Q: The target is an antitoxin SocA-like Panacea domain-containing protein from Campylobacterales, and the starting design is a 68-residue minibinder.

Target sequence: MKAENVAKHIINYCLSINNPISNLQLQKILYFIDIYYLIRTNKRLIEDENFKAWDYGPVIENVYKKYSFFASNPINIYQNFTEEFNENIKGELYGYIDKLSKMYPSVLVEKSHELGSPWDKTKRYEIILPELLEEYASNFRK

Starting binder: MRSAKELEEAILELFRASGMGRDMTPEEREELERLMRELKEERRSGGSSSSDSAAVSLLIFFYYLQYF

Structure prediction before any mutation:
């Protein structure tokens, strides 16, 4: 799925529960659900873009730029999307989106920065290589 | 006596066997909590902070999100 479509799903879900999120929260939620999906399916949810290791954690640059108008304010406009999550995992993804959206942004940032995480292993402002995400997710398989 | 690395691997095995925590039996939950307590004690007494623990920390993070 395209990163932009995944972002639209996150934004719309959060609006539907009266908990609109900021661009920073959006980026962290994108990162964690992409990793969760990778753990569950051996494939990335986001197929067209890579995260970059910014100061406040992983960011998909094109999605960040799309919502930069809001600055640090909640993204409070419903988005039009064309592609739905796979029915087999959709409930799980929205469940995690729900929980992640209710966490303080600083907790999400701290979690993304953990020693040995893909972000930690990437030079600042460089692309977090898909291989690092795959390696991180493969620790759950043996 | 299990090292922190051995405890981390045991926790990972529980998650693998239980659909990443979604289908944990009561017995598996009790075992997970025991392993987590032992790991916490082992890290406190050893004073170590290992980058190898990032995957276990993430998995526990997802597990607790599932229950709240």
């Amino acid at each position: 799925m395209k990163a932009e479509n995944v972002a639209k799903h996150i934004i719309n879900y959060c609006l539907s529960i009266n908990n609109p999120i900021s661009n920073l929260q959006l980026q962290k939620i994108l990162y964690f659900i992409d990793i969760y999906y990778l753990i569950r399916t051996n494939k990335r949810l986001i197929e067209d873009e890579n995260f970059k290791a910014w100061d406040y954690g992983p960011v998909i640059e094109n999605v960040y730029k799309k919502y930069s108008f809001f600055a640090s304010n909640p993204i409070n406009i419903y988005q039009n999307f064309t592609e739905e999550f796979n029915e087999n995992i959709k409930g799980e993804l929205y469940g995690y989106i729900d929980k992640l959206s209710k966490m303080y942004p600083s907790v999400l940032v701290e979690k993304s920065h953990e020693l040995g995480s893909p972000w930690d292993k990437t030079k600042r402002y460089e692309i977090i290589l898909p291989e690092l995400l795959e390696e991180y997710a493969s620790n759950f398989r043996k | 006596m299990r090292s922190a690395k051995e405890l981390e691997e045991a926790i990972l095995e529980l998650f693998r066997a239980s659909g990443m925590g979604r289908d944990m039996t009561p017995e598996e939950r009790e075992e997970l909590e025991r392993l987590m307590r032992e790991l916490k004690e082992e890290r406190r007494s050893g004073g170590s902070s290992s980058s190898d623990s990032a995957a276990v920390s993430l998995l526990i993070f997802f597990y607790y999100l599932q229950y709240f």

How does the binder sit?

A: Its third helix lays L58, F61, F62 and L65 across a largely hydrophobic surface that includes the target's F32, Y96, L100 and Y136. Its first helix and the following loop meet the target around F140. All structures and binding outcomes here are computed predictions, not measurements.

Q: The first round is A55T, in the binder's third helix, where alanine rests against the target's N139 and F140. Would it bind better or worse?

A: Better, by prediction. Threonine keeps both contacts and hydrogen bonds to the target's N139 and the backbone of Y136, so its hydroxyl probably explains the gain. This becomes the template, the best design so far, on which the next mutation is made.

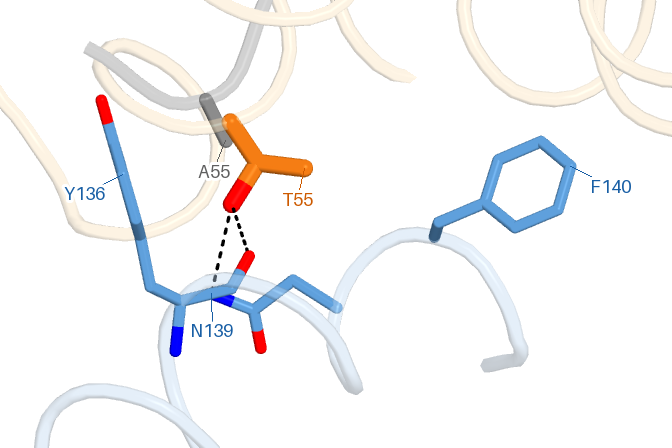
A55T beside target Y136, N139 and F140, with the old side chain gray, the new one orange and target residues blue. Dashes in these pictures mark polar contacts in a single prediction; the discussion ignores those that don't recur across predictions.

Q: Near that helix's end, Q66 hydrogen bonds to the target's Y96. How does binding shift, if at all, with Q66K?

A: Predicted binding shifts upward, and K66 joins the template. Lysine lies against Y96, where its long carbon chain may suit the ring. The binder's L58 and L59 also gain contact with target I39.

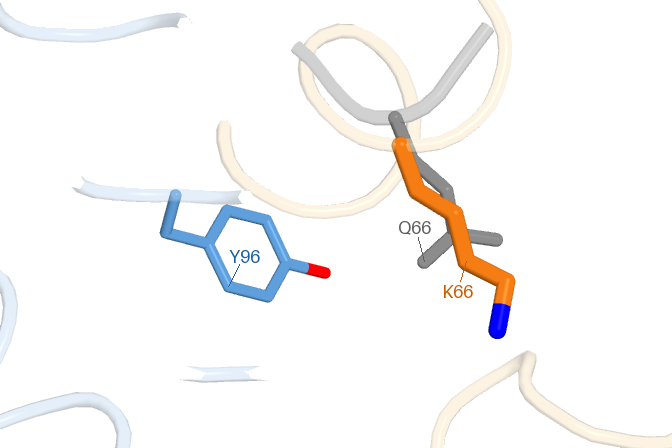
Q66K beside target Y96.

Q: I need a binder at least as good as the template. Does K66E, replacing the lysine against target Y96, clear that bar?

A: No, it is predicted to fall far short. Glutamate hydrogen bonds to Y96, as glutamine does, yet both trail lysine. Packing or positive charge seems more useful here than that bond.

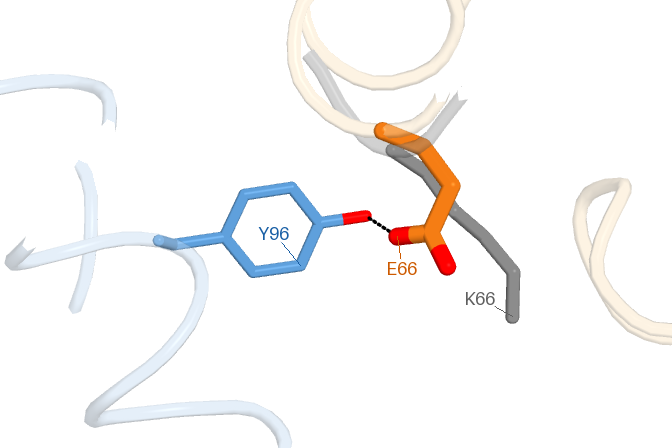
K66E beside target Y96.

Q: The binder's S48 sits in a loop, with no lasting target contact. Would S48G make binding worse or better?

A: Neither, in the prediction, so serine stays. Glycine makes no steady contact either, which probably explains the indifference.

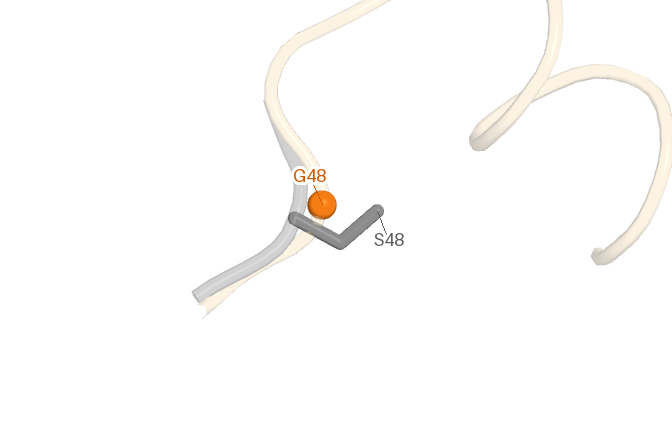
S48G, with no target residue near enough to draw.

Q: L59, in the third helix, touches the target's I39. With L59V, would the complex be more or less stable?

A: Less stable, as modelled. Valine touches target F140 instead, and may be too short to reach I39. Leucine stays.

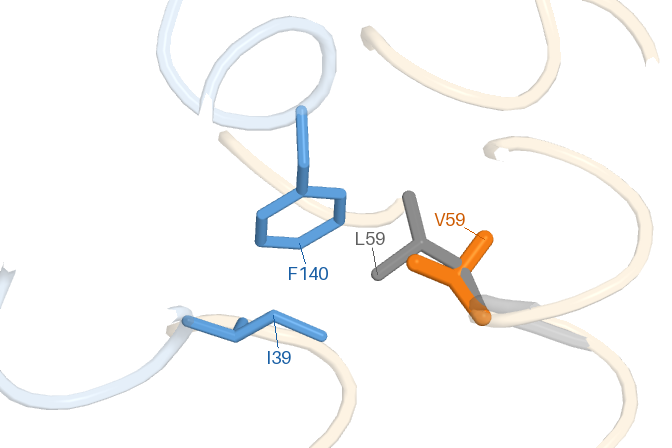
L59V with target I39 and F140.

Q: The binder's F62 nestles among the target's F32, Y36, I39 and Y96, with a backbone hydrogen bond to Y96. Would F62M bind better or worse than the template?

A: Far worse, by prediction. The binder can no longer be placed reliably, so there are no new contacts to read. A flexible methionine is probably a poor substitute for a flat ring among so many aromatic neighbors.

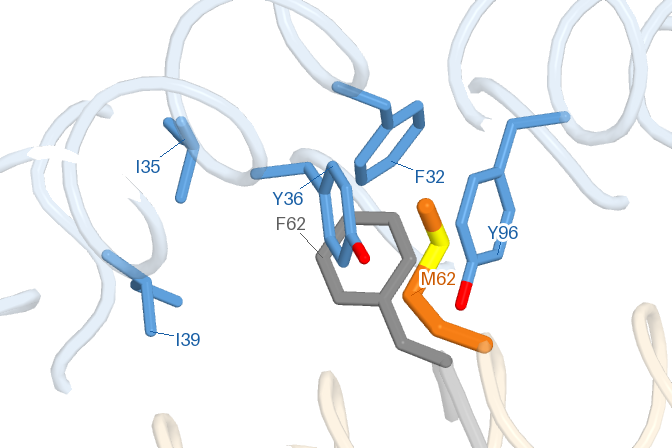
F62M among target F32, I35, Y36, I39 and Y96.

Q: In the first helix, R16 leans on the target's F140 and hydrogen bonds to its backbone. Which way does R16W move binding, if at all?

A: Sharply downward in the prediction, with no trustworthy bound arrangement. A bulky, rigid tryptophan probably cannot copy arginine's reach to that backbone.

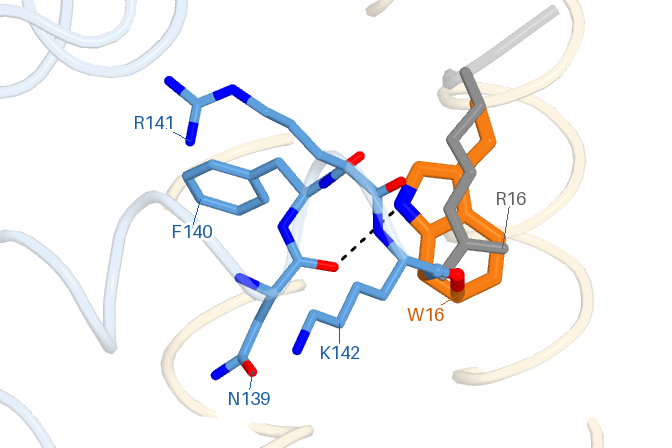
R16W near target N139, F140, R141 and K142.

Q: Next come M20N and S57Y together. The loop's M20 touches target I39 and F140, while S57, in the third helix, hydrogen bonds to target K111 and E114. Does the pair at least match the template?

A: No, its predicted binding falls short. Asparagine keeps only F140, and tyrosine merely grazes E114, giving up serine's bonds. Either loss could be responsible, since neither mutation appears alone.

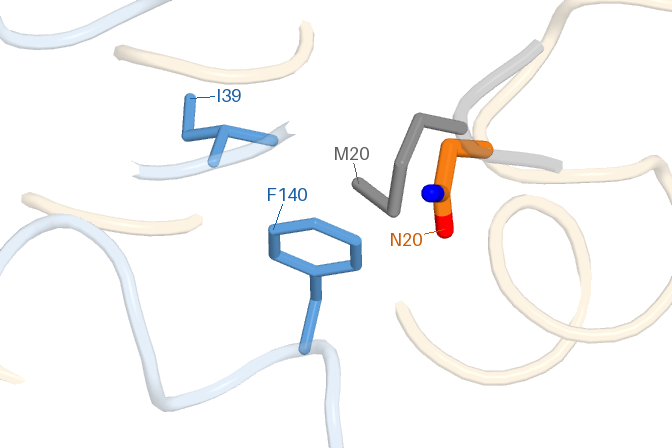
M20N with target I39 and F140.

Q: The binder's L65 lies against target Y96 and L100, with a backbone hydrogen bond to K99. Hypothetically, would L65I make binding worse or better?

A: Worse, as computed. Isoleucine touches the target's Y96, L100 and M103 but lacks the K99 bond. Branching next to the backbone may fit this end of the helix less well.

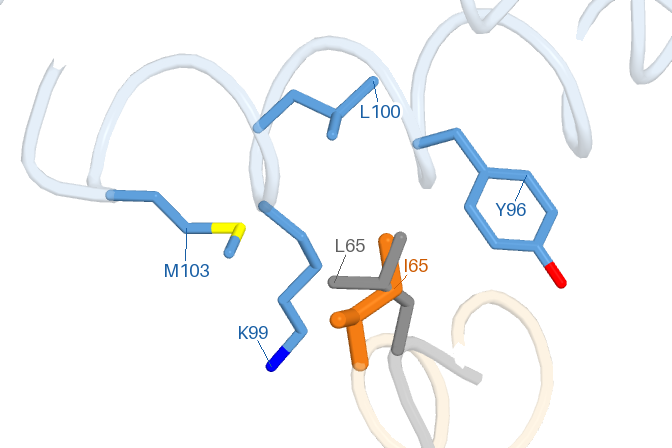
L65I with target Y96, K99, L100 and M103.

Q: A helical turn earlier, F61 contacts the target's F32, L100, M103 and K111. Would F61L leave the complex more or less stable?

A: Much less stable, by prediction, and no dependable pose emerges. Leucine is hydrophobic too, so the site probably needs the ring's size and shape.

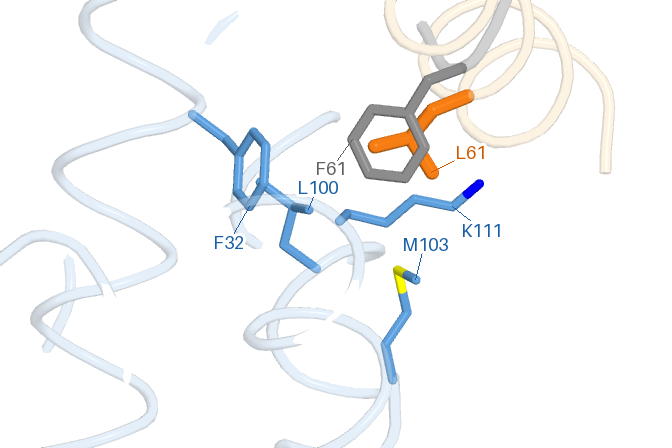
F61L among target F32, L100, M103 and K111.

Q: The binder's loop residue S49 touches target L115. Would S49D bind better or worse?

A: About the same, as modelled, so the template stands. Aspartate finds no steady partner, suggesting that the L115 contact contributes little.

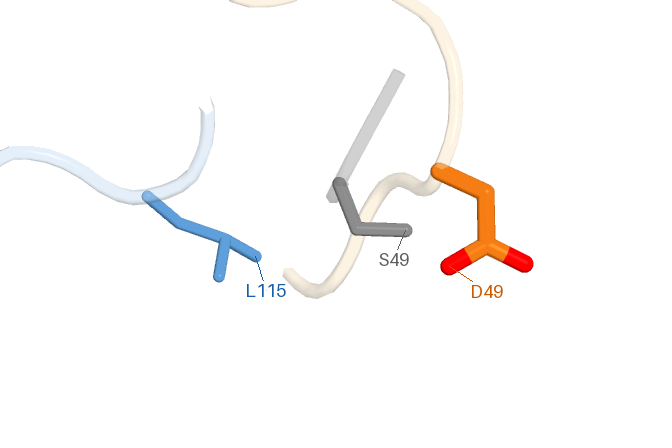
S49D near target L115.

Q: The binder's T55 hydrogen bonds to the backbone of target Y136 and touches F140. How does binding shift with the reversal, T55A?

A: Downward, in the prediction. Alanine touches target N139 but has no hydroxyl to offer, which supports a role for threonine's hydrogen bonding. T55 stays.

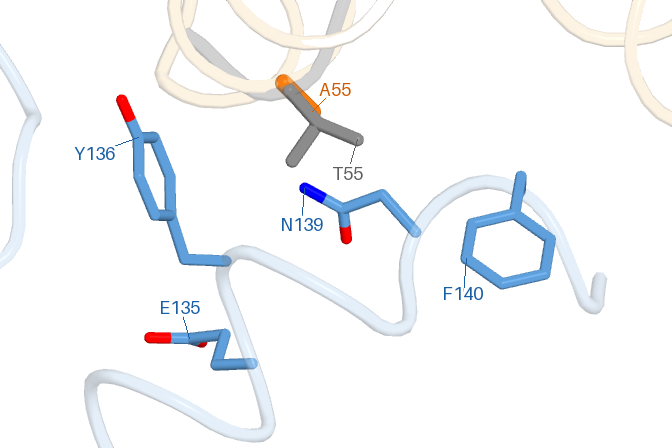
T55A with target E135, Y136, N139 and F140.

Q: Midway along the third helix, L58 meets the target's I35, I39 and Y136. Is L58R at least as good as the template?

A: No, it is predicted to be far worse, with no reliable placement on the target. Burying a long, charged side chain among those hydrophobic residues is probably too costly.

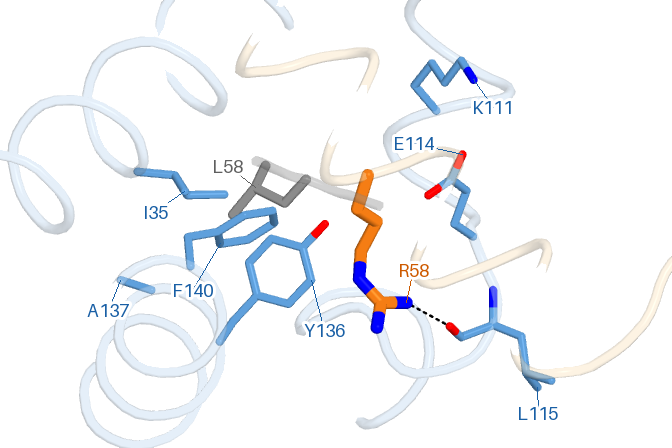
L58R with target residues including I35, Y136, A137 and F140.

Q: Early in that helix, S51 only brushes the target's K121 and E135. Would S51N hurt or help?

A: Neither, as computed, and serine stays. Asparagine hydrogen bonds to both residues, but such bonds may simply replace ones made with water.

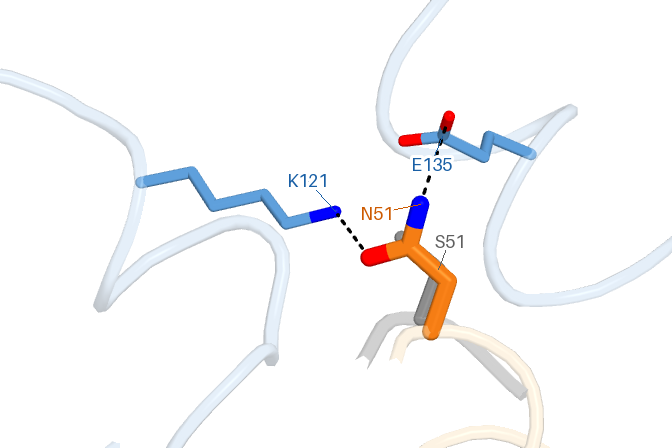
S51N with target K121 and E135.

Q: The loop's M20 touches target I39 and F140, and the third helix's A54 touches target G116 and Y136. With both M20Q and A54V, would the complex be more or less stable?

A: More stable, by prediction, and both enter the template. Glutamine keeps methionine's partners, while valine keeps alanine's and adds target E114. Valine may fill the space better, but the credit cannot be divided between the mutations.

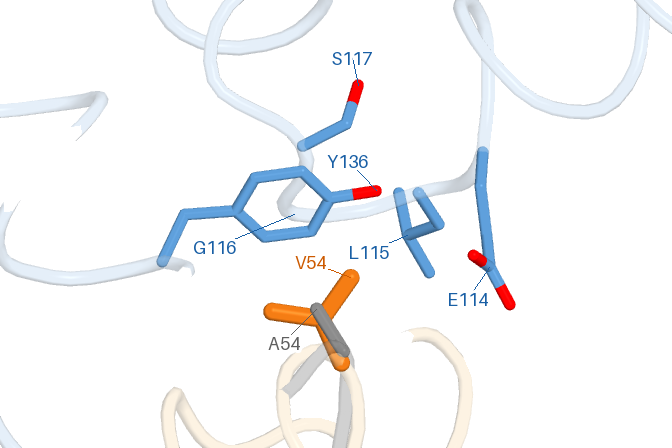
A54V with target E114, L115, G116, S117 and Y136.

Q: The binder's L58 now contacts target I35, I39, Y136 and A137. Would L58T bind better or worse than this template?

A: Better, as modelled, so it is carried forward. Threonine retains only Y136, so its own contacts don't explain the gain. Elsewhere, the binder's R16 and S51 gain hydrogen bonds with target N139, and its D52 forms a salt bridge with target K142. A smaller side chain may let the binder settle differently.

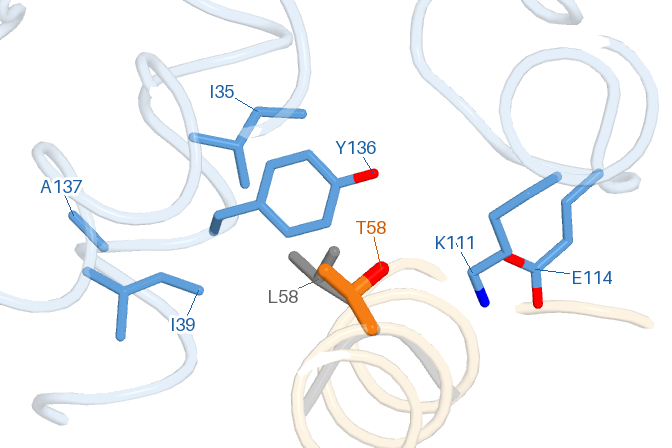
L58T with target I35, I39, K111, E114, Y136 and A137.

Q: F15, in the first helix, just grazes target F140, and D52 has that salt bridge to K142. How does binding shift with F15Y plus D52M?

A: Steeply downward, by prediction, so neither is kept. Tyrosine rests against F140, but methionine has no steady partner, and the binder's S51 and T55 lose hydrogen bonds to target N139. Disrupting this polar network is a plausible cause, though neither mutation is isolated.

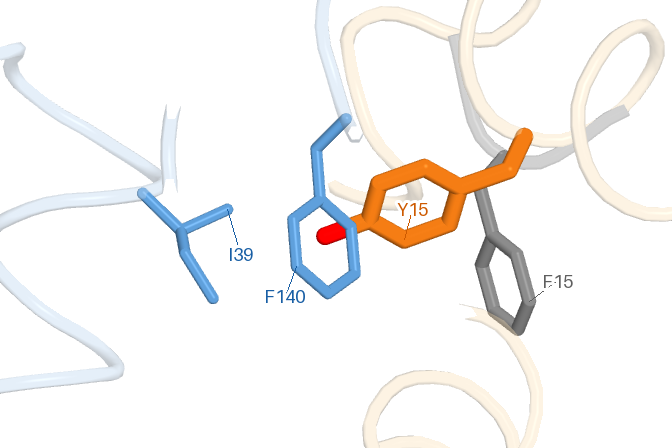
F15Y with target I39 and F140.

Q: Which design is best overall?

A: The one carrying M20Q, A54V, A55T, L58T and Q66K. It is predicted to bind far better than the start, with a confidently modelled interface.

Final binder: MRSAKELEEAILELFRASGQGRDMTPEEREELERLMRELKEERRSGGSSSSDSVTVSTLIFFYYLKYF

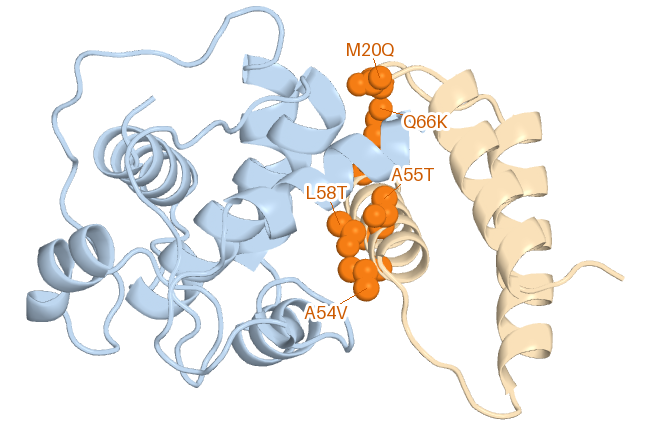
The final complex, with the target pale blue, the binder pale orange and side chains that differ from the start as orange spheres.

Q: What does this target want from a binder?

A: The predictions favor a helix with phenylalanines at 61 and 62, facing the surface around target F32, flanked by leucines at 59 and 65. Around that core, they favor a hydrogen-bonding threonine at binder position 55, a compact threonine at 58, lysine at 66 against target Y96, and arginine at 16 reaching the target's backbone at N139 and F140. Support for the binder's Q20, D52, V54 and S57 comes only from paired mutations, while positions 48, 49 and 51 tolerate the substitutions tried.

The predictions argue against replacing either core ring with an aliphatic side chain, swapping the flanking leucines for beta-branched residues, or placing tryptophan at 16, arginine at 58 or glutamate at 66.